The target is a DUF3227 domain-containing protein from a Candidatus Bathyarchaeota archaeon.

Target sequence: MSRTQSFSQVLLECVDEGLSVLGNEPRQAVYQYLSTIHSLDREQIPDKVDEFAAGLKKALGGASRVIERLILKKLFQRIGSTFRETPDSEFTDYVSEAKRRFEITSTKHSDPLEGLRSKKGQVPS

Starting nanobody (VHH), numbered sequentially along the chain: QVQLQESGGGLVQPGGSLRLSCAASGSDLSIRINGWYRQPPGKQREWVATIASPEFINYADSVKGRFAISRDNAKNTVYLQMNDLKPEDTAVYYCNALSADGSSWGQGTQVTVSS

Predicted starting complex, target first:
């Protein structure tokens, strides 16, 4: 396996997909809200994950956790793992762990069995 | 898991109003993303409105200014106030509640606007 996408690109795609459950127009409204109210453009999200989580909570209230969980499920699937919640972890902690695993997996591109026995880890408890 | 029951549909003349209700049990709607959808005769289901918080409410262009979505957390109920109804608003209206594991849907309530 060879990954040509950066972690930032993968994360942005997962954010798009997680927000798409709202519908295309509402997804645009969330991005507009973050850009206008929080000065956070979509492309900046990978560098400002904590600001994204905070802005999402202000936009969506308690429902923000639905979107966060959907993003994380897709993110961990994209890196060959499974998302599992732990009691003390926040969105930014999970994204940091996914990045760590992504970087490890990306350096093992020549393993012929990678697709069958990928190094899947659990999200830290 | 959340169970949803719509009510308030009926027959109304053009220019009239209806208020749809979607009562939920089994889980709080306030920690879900709630929406209204409709399926006009012979067409696919289409999005109408979404509420995730008091600060995040969105509508399809076709209903802006005429419809208002709201949520009453004490009654665990989502509403759709429909004003200035038009024949093209005729549809079965469904509410939904979205979680990370998927959507829960009601069975729908018929709205008919006769002209």
């Amino acid at each position: 396996m060879s990954r040509t996408q950066s972690f930032s690109q993968v994360l942005l795609e997962c954010v798009d997909e997680g927000l798409s459950v709202l519908g295309n127009e509402p997804r645009q409204a969330v991005y507009q809200y973050l850009s206008t109210i929080h000065s956070l453009d979509r492309e900046q999200i990978p560098d400002k994950v904590d600001e994204f989580a905070a802005g999402l909570k202000k936009a969506l209230g308690g429902a923000s956790r639905v979107i966060e969980r959907l993003i994380l499920k897709k993110l961990f699937q994209r890196i060959g793992s499974t998302f599992r919640e732990t009691p003390d972890s926040e969105f930014t902690d999970y994204v940091s762990e996914a990045k760590r695993r992504f970087e490890i997996t990306s350096t093992k591109h020549s393993d012929p069995l990678e697709g069958l026995r990928s190094k899947k880890g659990q999200v830290p408890s | 898991q959340v169970q949803l029951q719509e009510s308030g549909g009926g027959l109304v003349q053009p220019g009239g109003s209806l208020r749809l209700s979607c009562a939920a049990s089994g889980s709080d709607l306030s920690i879900r993303i709630n929406g209204w959808y409709r399926q006009p005769p012979g067409k696919q289901r289409e999005w109408v409105a979404t509420i995730a918080s008091p600060e995040f409410i969105n509508y399809a262009d076709s209903v802006k200014g005429r419809f208002a979505i709201s949520r009453d957390n004490a009654k665990n109920t989502v509403y759709l106030q429909m004003n200035d109804l038009k024949p093209e608003d005729t549809a079965v209206y469904y509410c939904n509640a979205l979680s990370a594991d998927g959507s829960s849907w009601g069975q729908g309530t018929q709205v008919t606007v006769s002209s």

All structures and binding changes here are computed predictions, not experimental observations.

## Step 1: Position 32

Mutating R to Y at position 32, in the binder's CDR1, appears to boost predicted binding. Both side chains only graze target A63 and V66, so the local contacts don't explain the gain.

The differences lie elsewhere. Binder N58 now rests against target P26, and binder A100 makes a backbone hydrogen bond to target K73, while binder I33 and W47 lose their packing on target A63 and E25, respectively. The benefit may therefore be indirect. This design becomes the current lead.

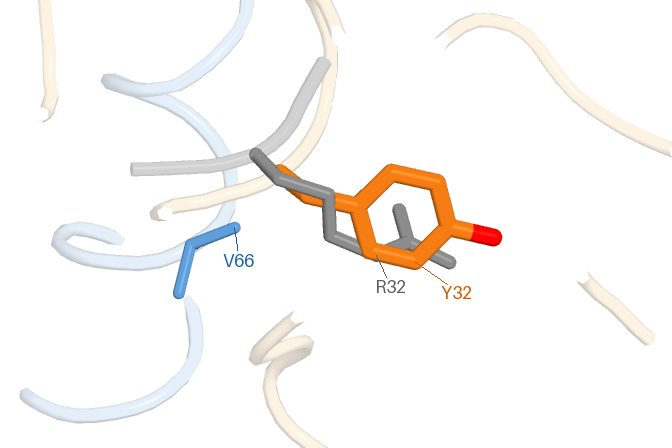
R to Y at position 32 beside target V66, with the old side chain in gray, the new one in orange and the target in blue. In every panel, a dashed line is a polar contact in that particular model; the description keeps to bonds found in a majority of the models.

## Step 2: Position 99

S to F at position 99, in CDR3, seems to hurt binding in the model. The serine only brushes target V66, and the much larger phenylalanine does no more. The ring probably adds bulk without finding a surface to bury itself against, and S99 stays.

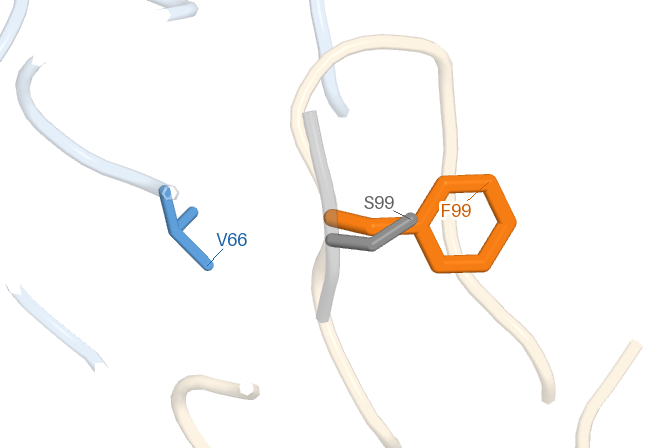
S to F at position 99, with target V66.

## Step 3: Position 52

With the current lead as the baseline, A to L at position 52 sharply lowers predicted affinity. This CDR2 alanine lightly touches target L22, L60 and A63, whereas leucine packs against the two target leucines. That looks like a good hydrophobic match, so the contacts don't account for the loss. The mutation is dropped.

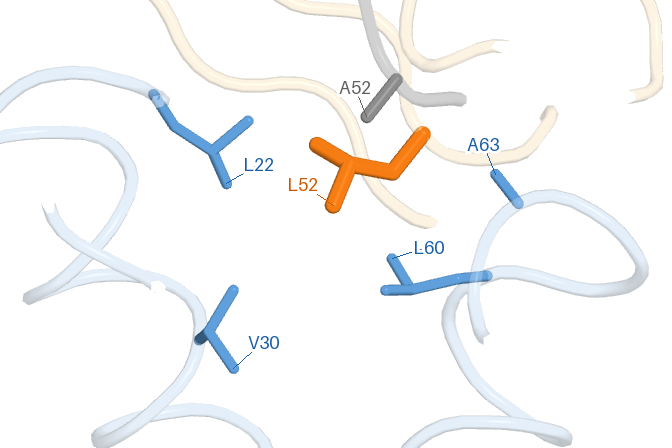
A to L at position 52, among target L22, V30, L60 and A63.

## Step 4: Position 53

For S to I at position 53, in CDR2, computed affinity goes well down. The serine hydrogen bonds to the backbone of target A59 and packs against target L60. Isoleucine keeps the packing but has no hydroxyl to make the bond, which is the likely cost. The lead keeps S53.

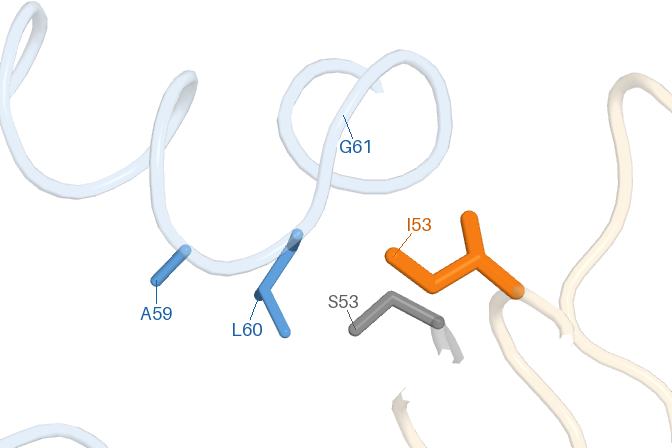
S to I at position 53, next to target A59, L60 and G61.

## Step 5: Position 30

S to I at position 30, in CDR1, appears to compromise predicted binding badly. The serine skims target G62 and A63, but the isoleucine makes no lasting contact, and the binder shifts on the target.

In the new pose, binder Y32 settles against target G62, A63 and V66. In exchange, binder I33 comes off target V66 and I67, and binder S53 stops packing on target L60. Those hydrophobic contacts seem to be worth more than their replacements. S30 stays.

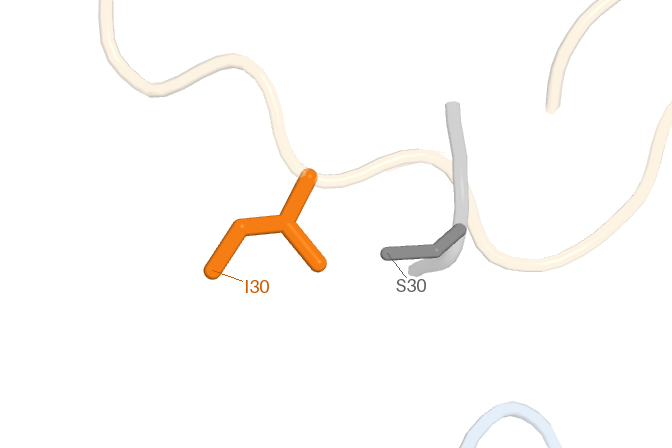
S to I at position 30, with the old binder laid onto the new pose.

## Step 6: Positions 32, 56 and 101

Together, Y to N at position 32, F to V at position 56 and D to E at position 101 seem to hurt modelled binding severely. The model can no longer place the binder with confidence, so there are no new contacts to read.

In the lead, Y32 grazes target A63 and V66, F56 covers target A29, V30, A59 and L60, and D101 forms a salt bridge with target K73. Shrinking F56 is a plausible culprit, but the three effects can't be separated. None of the mutations is kept.

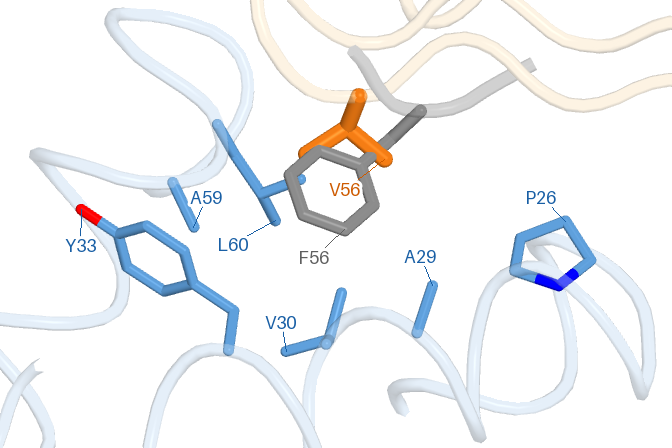
F to V at position 56, with target P26, A29, V30, Y33, A59 and L60.

## Step 7: Position 58

Relative to the current lead, N to D at position 58 greatly lowers expected affinity. The CDR2 asparagine rests on target P26, while the aspartate variant has no reliable pose. The two side chains are nearly the same shape, which points to charge: target E25 lies next to P26 and could repel a carboxylate. The lead is unchanged.

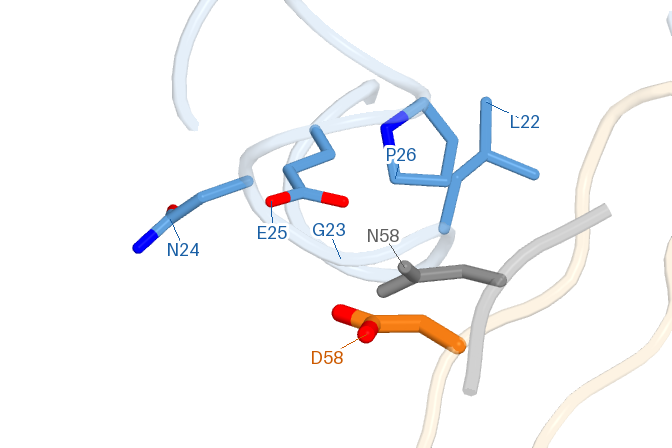
N to D at position 58, beside the target stretch from L22 to P26.

## Step 8: Positions 32, 53 and 99

With Y to F at position 32, S to N at position 53 and S to A at position 99, predicted affinity falls steeply. Binder N53 hydrogen bonds to the backbone of target K58 as well as A59, but gives up the serine's packing on target L60.

Binder F32 grazes only target A63, and binder A99 brushes target V66 as the serine does. The backbone hydrogen bond from binder A100 to target K73 also disappears. No single mutation can take the blame, though the extra bond at position 53 clearly doesn't rescue the set. All three are discarded.

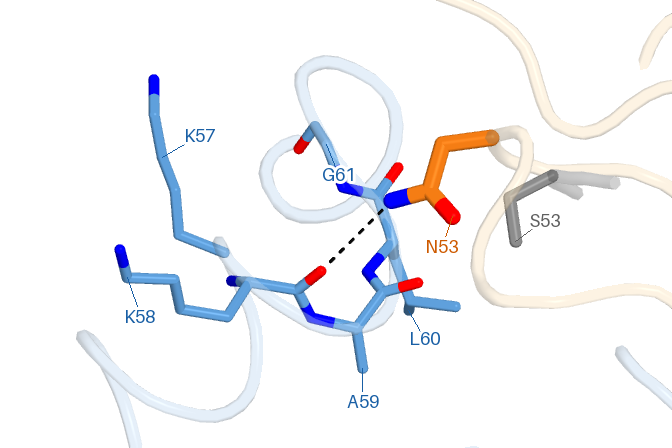
S to N at position 53, alongside target residues K57 through G61.

## Step 9: Position 30

S to T at position 30 appears to weaken binding in the prediction. Threonine loses the serine's light touch on target G62 and A63, and the pose moves much as it does with isoleucine. Binder Y32 gains packing on target G62, A63 and V66, while binder I33 leaves target V66 and I67 and binder N58 leaves target P26.

Threonine and isoleucine both branch at the beta carbon, so that shape may fit poorly here even when the hydroxyl is retained. S30 stays.

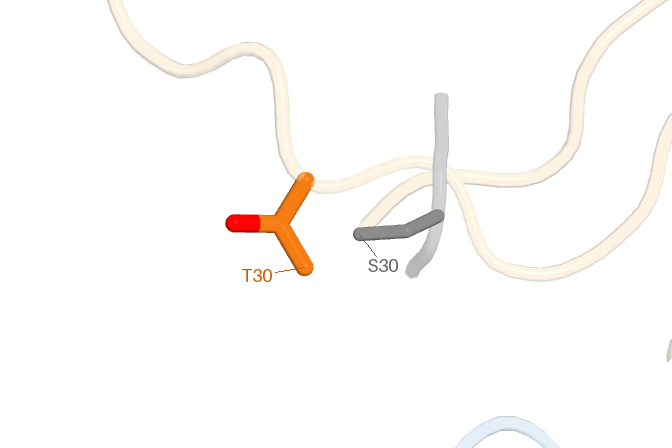
S to T at position 30, with the old binder superimposed on the new pose.

## Step 10: Positions 31, 52 and 58

Combining I to T at position 31, A to L at position 52 and N to F at position 58 seems to help predicted binding. Binder F58 spreads across target E25, P26 and A29, where asparagine reaches only P26. Binder L52 turns the alanine's light contact into packing on target L22 and L60. In CDR1, T31 stays peripheral, skimming target G62 and V66 but no longer A63.

The same leucine does badly alone in step 3, so its partners either outweigh its cost or change how it fits. The broader reach of F58 is a tempting explanation, but this step doesn't isolate it. All three mutations enter the current lead.

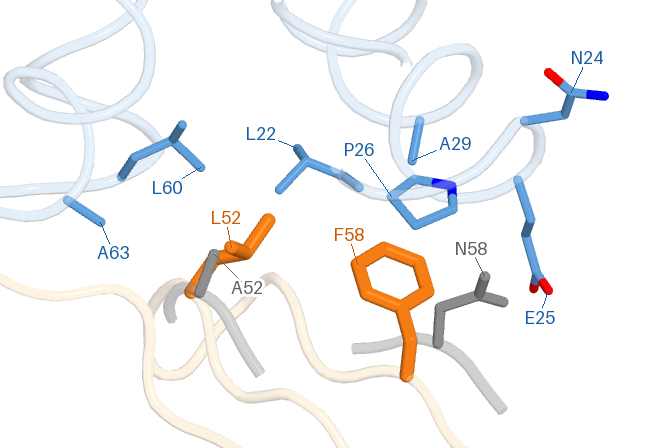
N to F at position 58 and A to L at position 52, with target L22, E25, P26, A29 and L60.

## Step 11: Position 58

Against the new lead, F to A at position 58 lowers modelled affinity by a wide margin. The ring's packing on target E25, P26 and A29 dwindles to a faint contact with P26. This single mutation shows that F58 matters in this background, probably because it is large enough to cover that stretch of helix. F58 is retained.

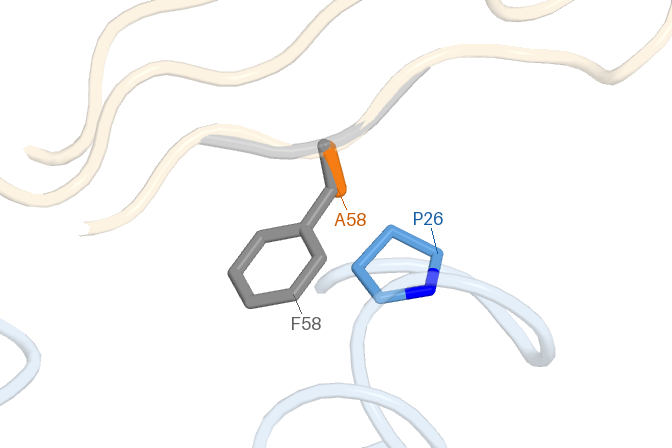
F to A at position 58 near target P26, with the old binder laid onto the new pose.

## Step 12: Position 56

For F to I at position 56, computed affinity drops heavily. The CDR2 phenylalanine spans target A29, V30, Y33, A59 and L60, and isoleucine holds on to A59 alone. Being hydrophobic is apparently not enough here, as it seems to take a broad ring to bridge the two helical segments. F56 stays.

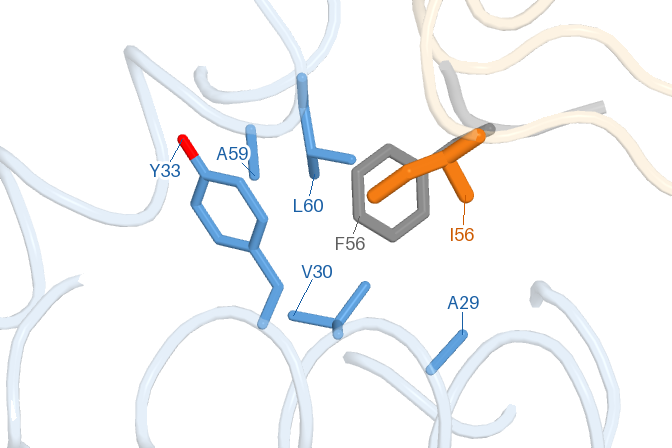
F to I at position 56, facing target A29, V30, Y33, A59 and L60.

## Step 13: Positions 30, 56 and 58

The combination of S to A at position 30, F to W at position 56 and F to L at position 58 appears to be neutral for predicted binding. Binder W56 covers the same target residues as the phenylalanine. Binder L58 keeps target P26 and A29 but not E25, and binder A30 loses the serine's light contacts.

Elsewhere, binder I33 picks up target A63, binder W47 picks up target E25, and binder Y37 hydrogen bonds to the backbone of target L22. Binder A100 comes away from target L70. The set is tolerated, though gains may be masking losses, and the lead doesn't change.

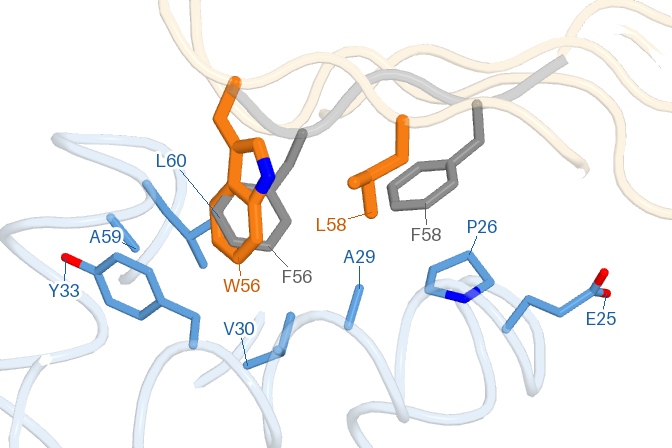
F to W at position 56 and F to L at position 58, with target E25, P26, A29, V30, Y33, A59 and L60.

## Step 14: Position 52

L to F at position 52 seems to hurt binding as modelled. Phenylalanine keeps the leucine's contacts with target L22 and L60 and adds target P26, so no lost contact explains the result. The ring may simply be too bulky or rigid to sit comfortably there. L52 stays.

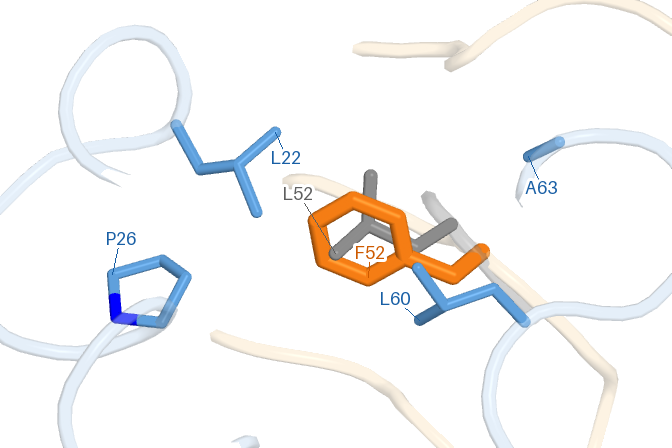
L to F at position 52, among target L22, P26, L60 and A63.

## Step 15: Position 98

Compared with the current lead, L to V at position 98, in CDR3, lowers predicted affinity. Either residue makes only glancing contact with target V66, but with valine, binder I33 no longer packs on target I67. The longer leucine may help hold I33 in place, and it remains in the lead.

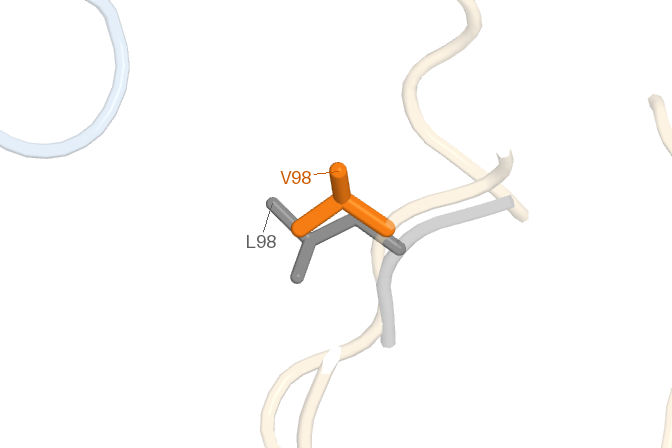
L to V at position 98 of the binder.

## Step 16: Position 52

With L to S at position 52, expected affinity goes far down. The leucine packs against target L22 and L60, whereas the serine variant can't be placed on the target with any confidence. A small polar side chain is presumably a poor partner for those two leucines. The mutation is dropped.

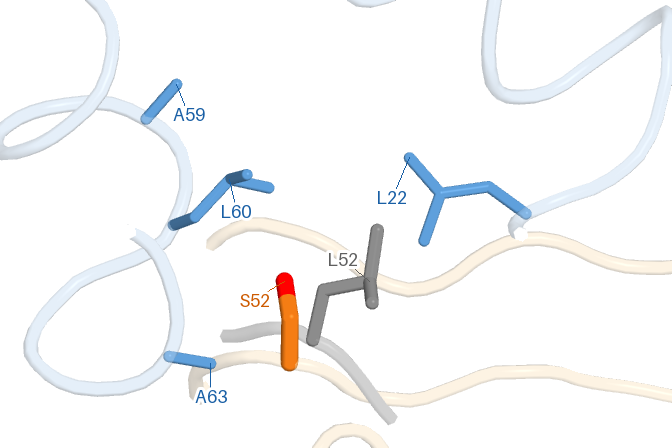
L to S at position 52, with target L22, A59, L60 and A63.

## Step 17: Position 52

L to V at position 52 appears to leave predicted binding about where it is. Valine still packs on target L60 but no longer on L22. Binder I33 loses target I67 and binder F58 loses target E25, while binder D101 gains a salt bridge with target R69 that may offset those losses. A somewhat smaller aliphatic residue seems acceptable, but the lead keeps L52.

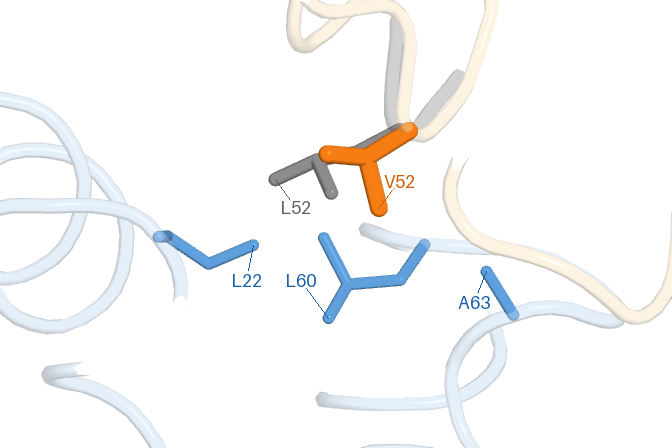
L to V at position 52, near target L22, L60 and A63.

## Step 18: Position 50

T to H at position 50, in CDR2, seems to help computed binding. The threonine has no consistent contact with the target, while histidine reaches target L22, which binder I33 and L52 also pack against. The ring probably buries more of that leucine, and no existing contact is lost. The mutation is carried forward.

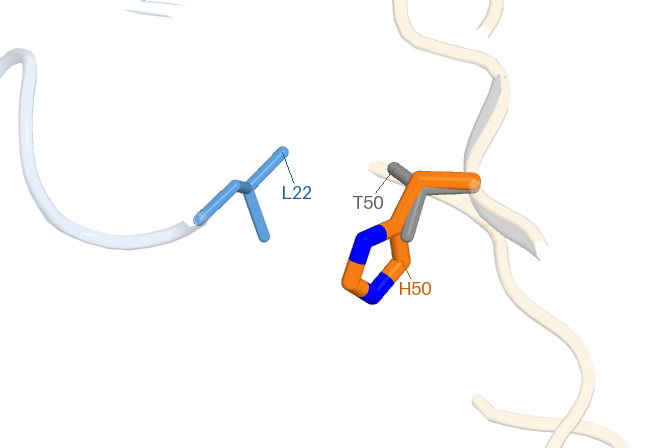
T to H at position 50, beside target L22.

## The final design

The design from step 18 is the best overall, and it is predicted to bind far better than the start. It carries I to T at position 31, R to Y at position 32, T to H at position 50, A to L at position 52 and N to F at position 58. The model is confident in its interface.

Final sequence: QVQLQESGGGLVQPGGSLRLSCAASGSDLSTYINGWYRQPPGKQREWVAHILSPEFIFYADSVKGRFAISRDNAKNTVYLQMNDLKPEDTAVYYCNALSADGSSWGQGTQVTVSS

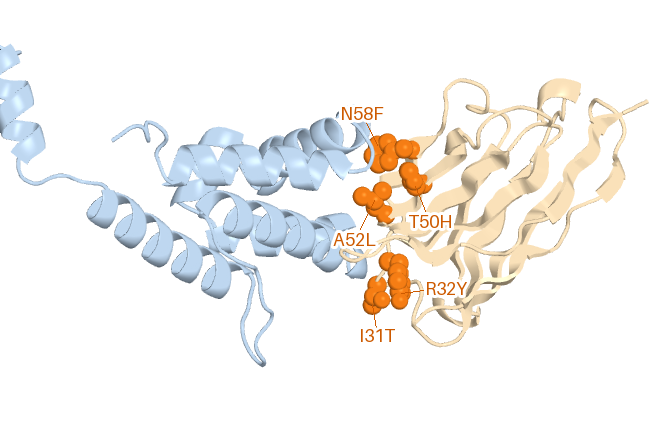
The whole final complex, with the target in pale blue, the binder in pale orange and the side chains that differ from the start as orange spheres.

## What this target wants from a binder

The predictions favor hydrophobic coverage of a mostly helical surface, with CDR2 doing much of the work. Binder position 56 wants an aromatic ring across target A29, V30, Y33, A59 and L60. Position 58 wants a large nonpolar side chain over target P26 and A29. Phenylalanine serves at both, and W56 with L58 is tolerated within one combination.

Around target L22, the favored binder residues are histidine at 50 and leucine at 52, where valine does about as well. Position 52 depends on context, since leucine fares badly until the mutations at 31 and 58 accompany it.

The models also favor keeping binder S53, which both bonds to the backbone of target A59 and packs on target L60. Outside CDR2, binder I33 sits on target L22, V66 and I67, binder A100 sits on target R69 and L70, and both A100 and D101 bond to target K73. None of those three binder residues is mutated on its own.

Avoid beta-branched residues at binder position 30, serine or phenylalanine at 52, isoleucine at 53 or 56, aspartate or alanine at 58, valine at 98 and phenylalanine at 99. Positions 30, 98 and 99 hardly touch the target, yet changing them can still cost predicted affinity.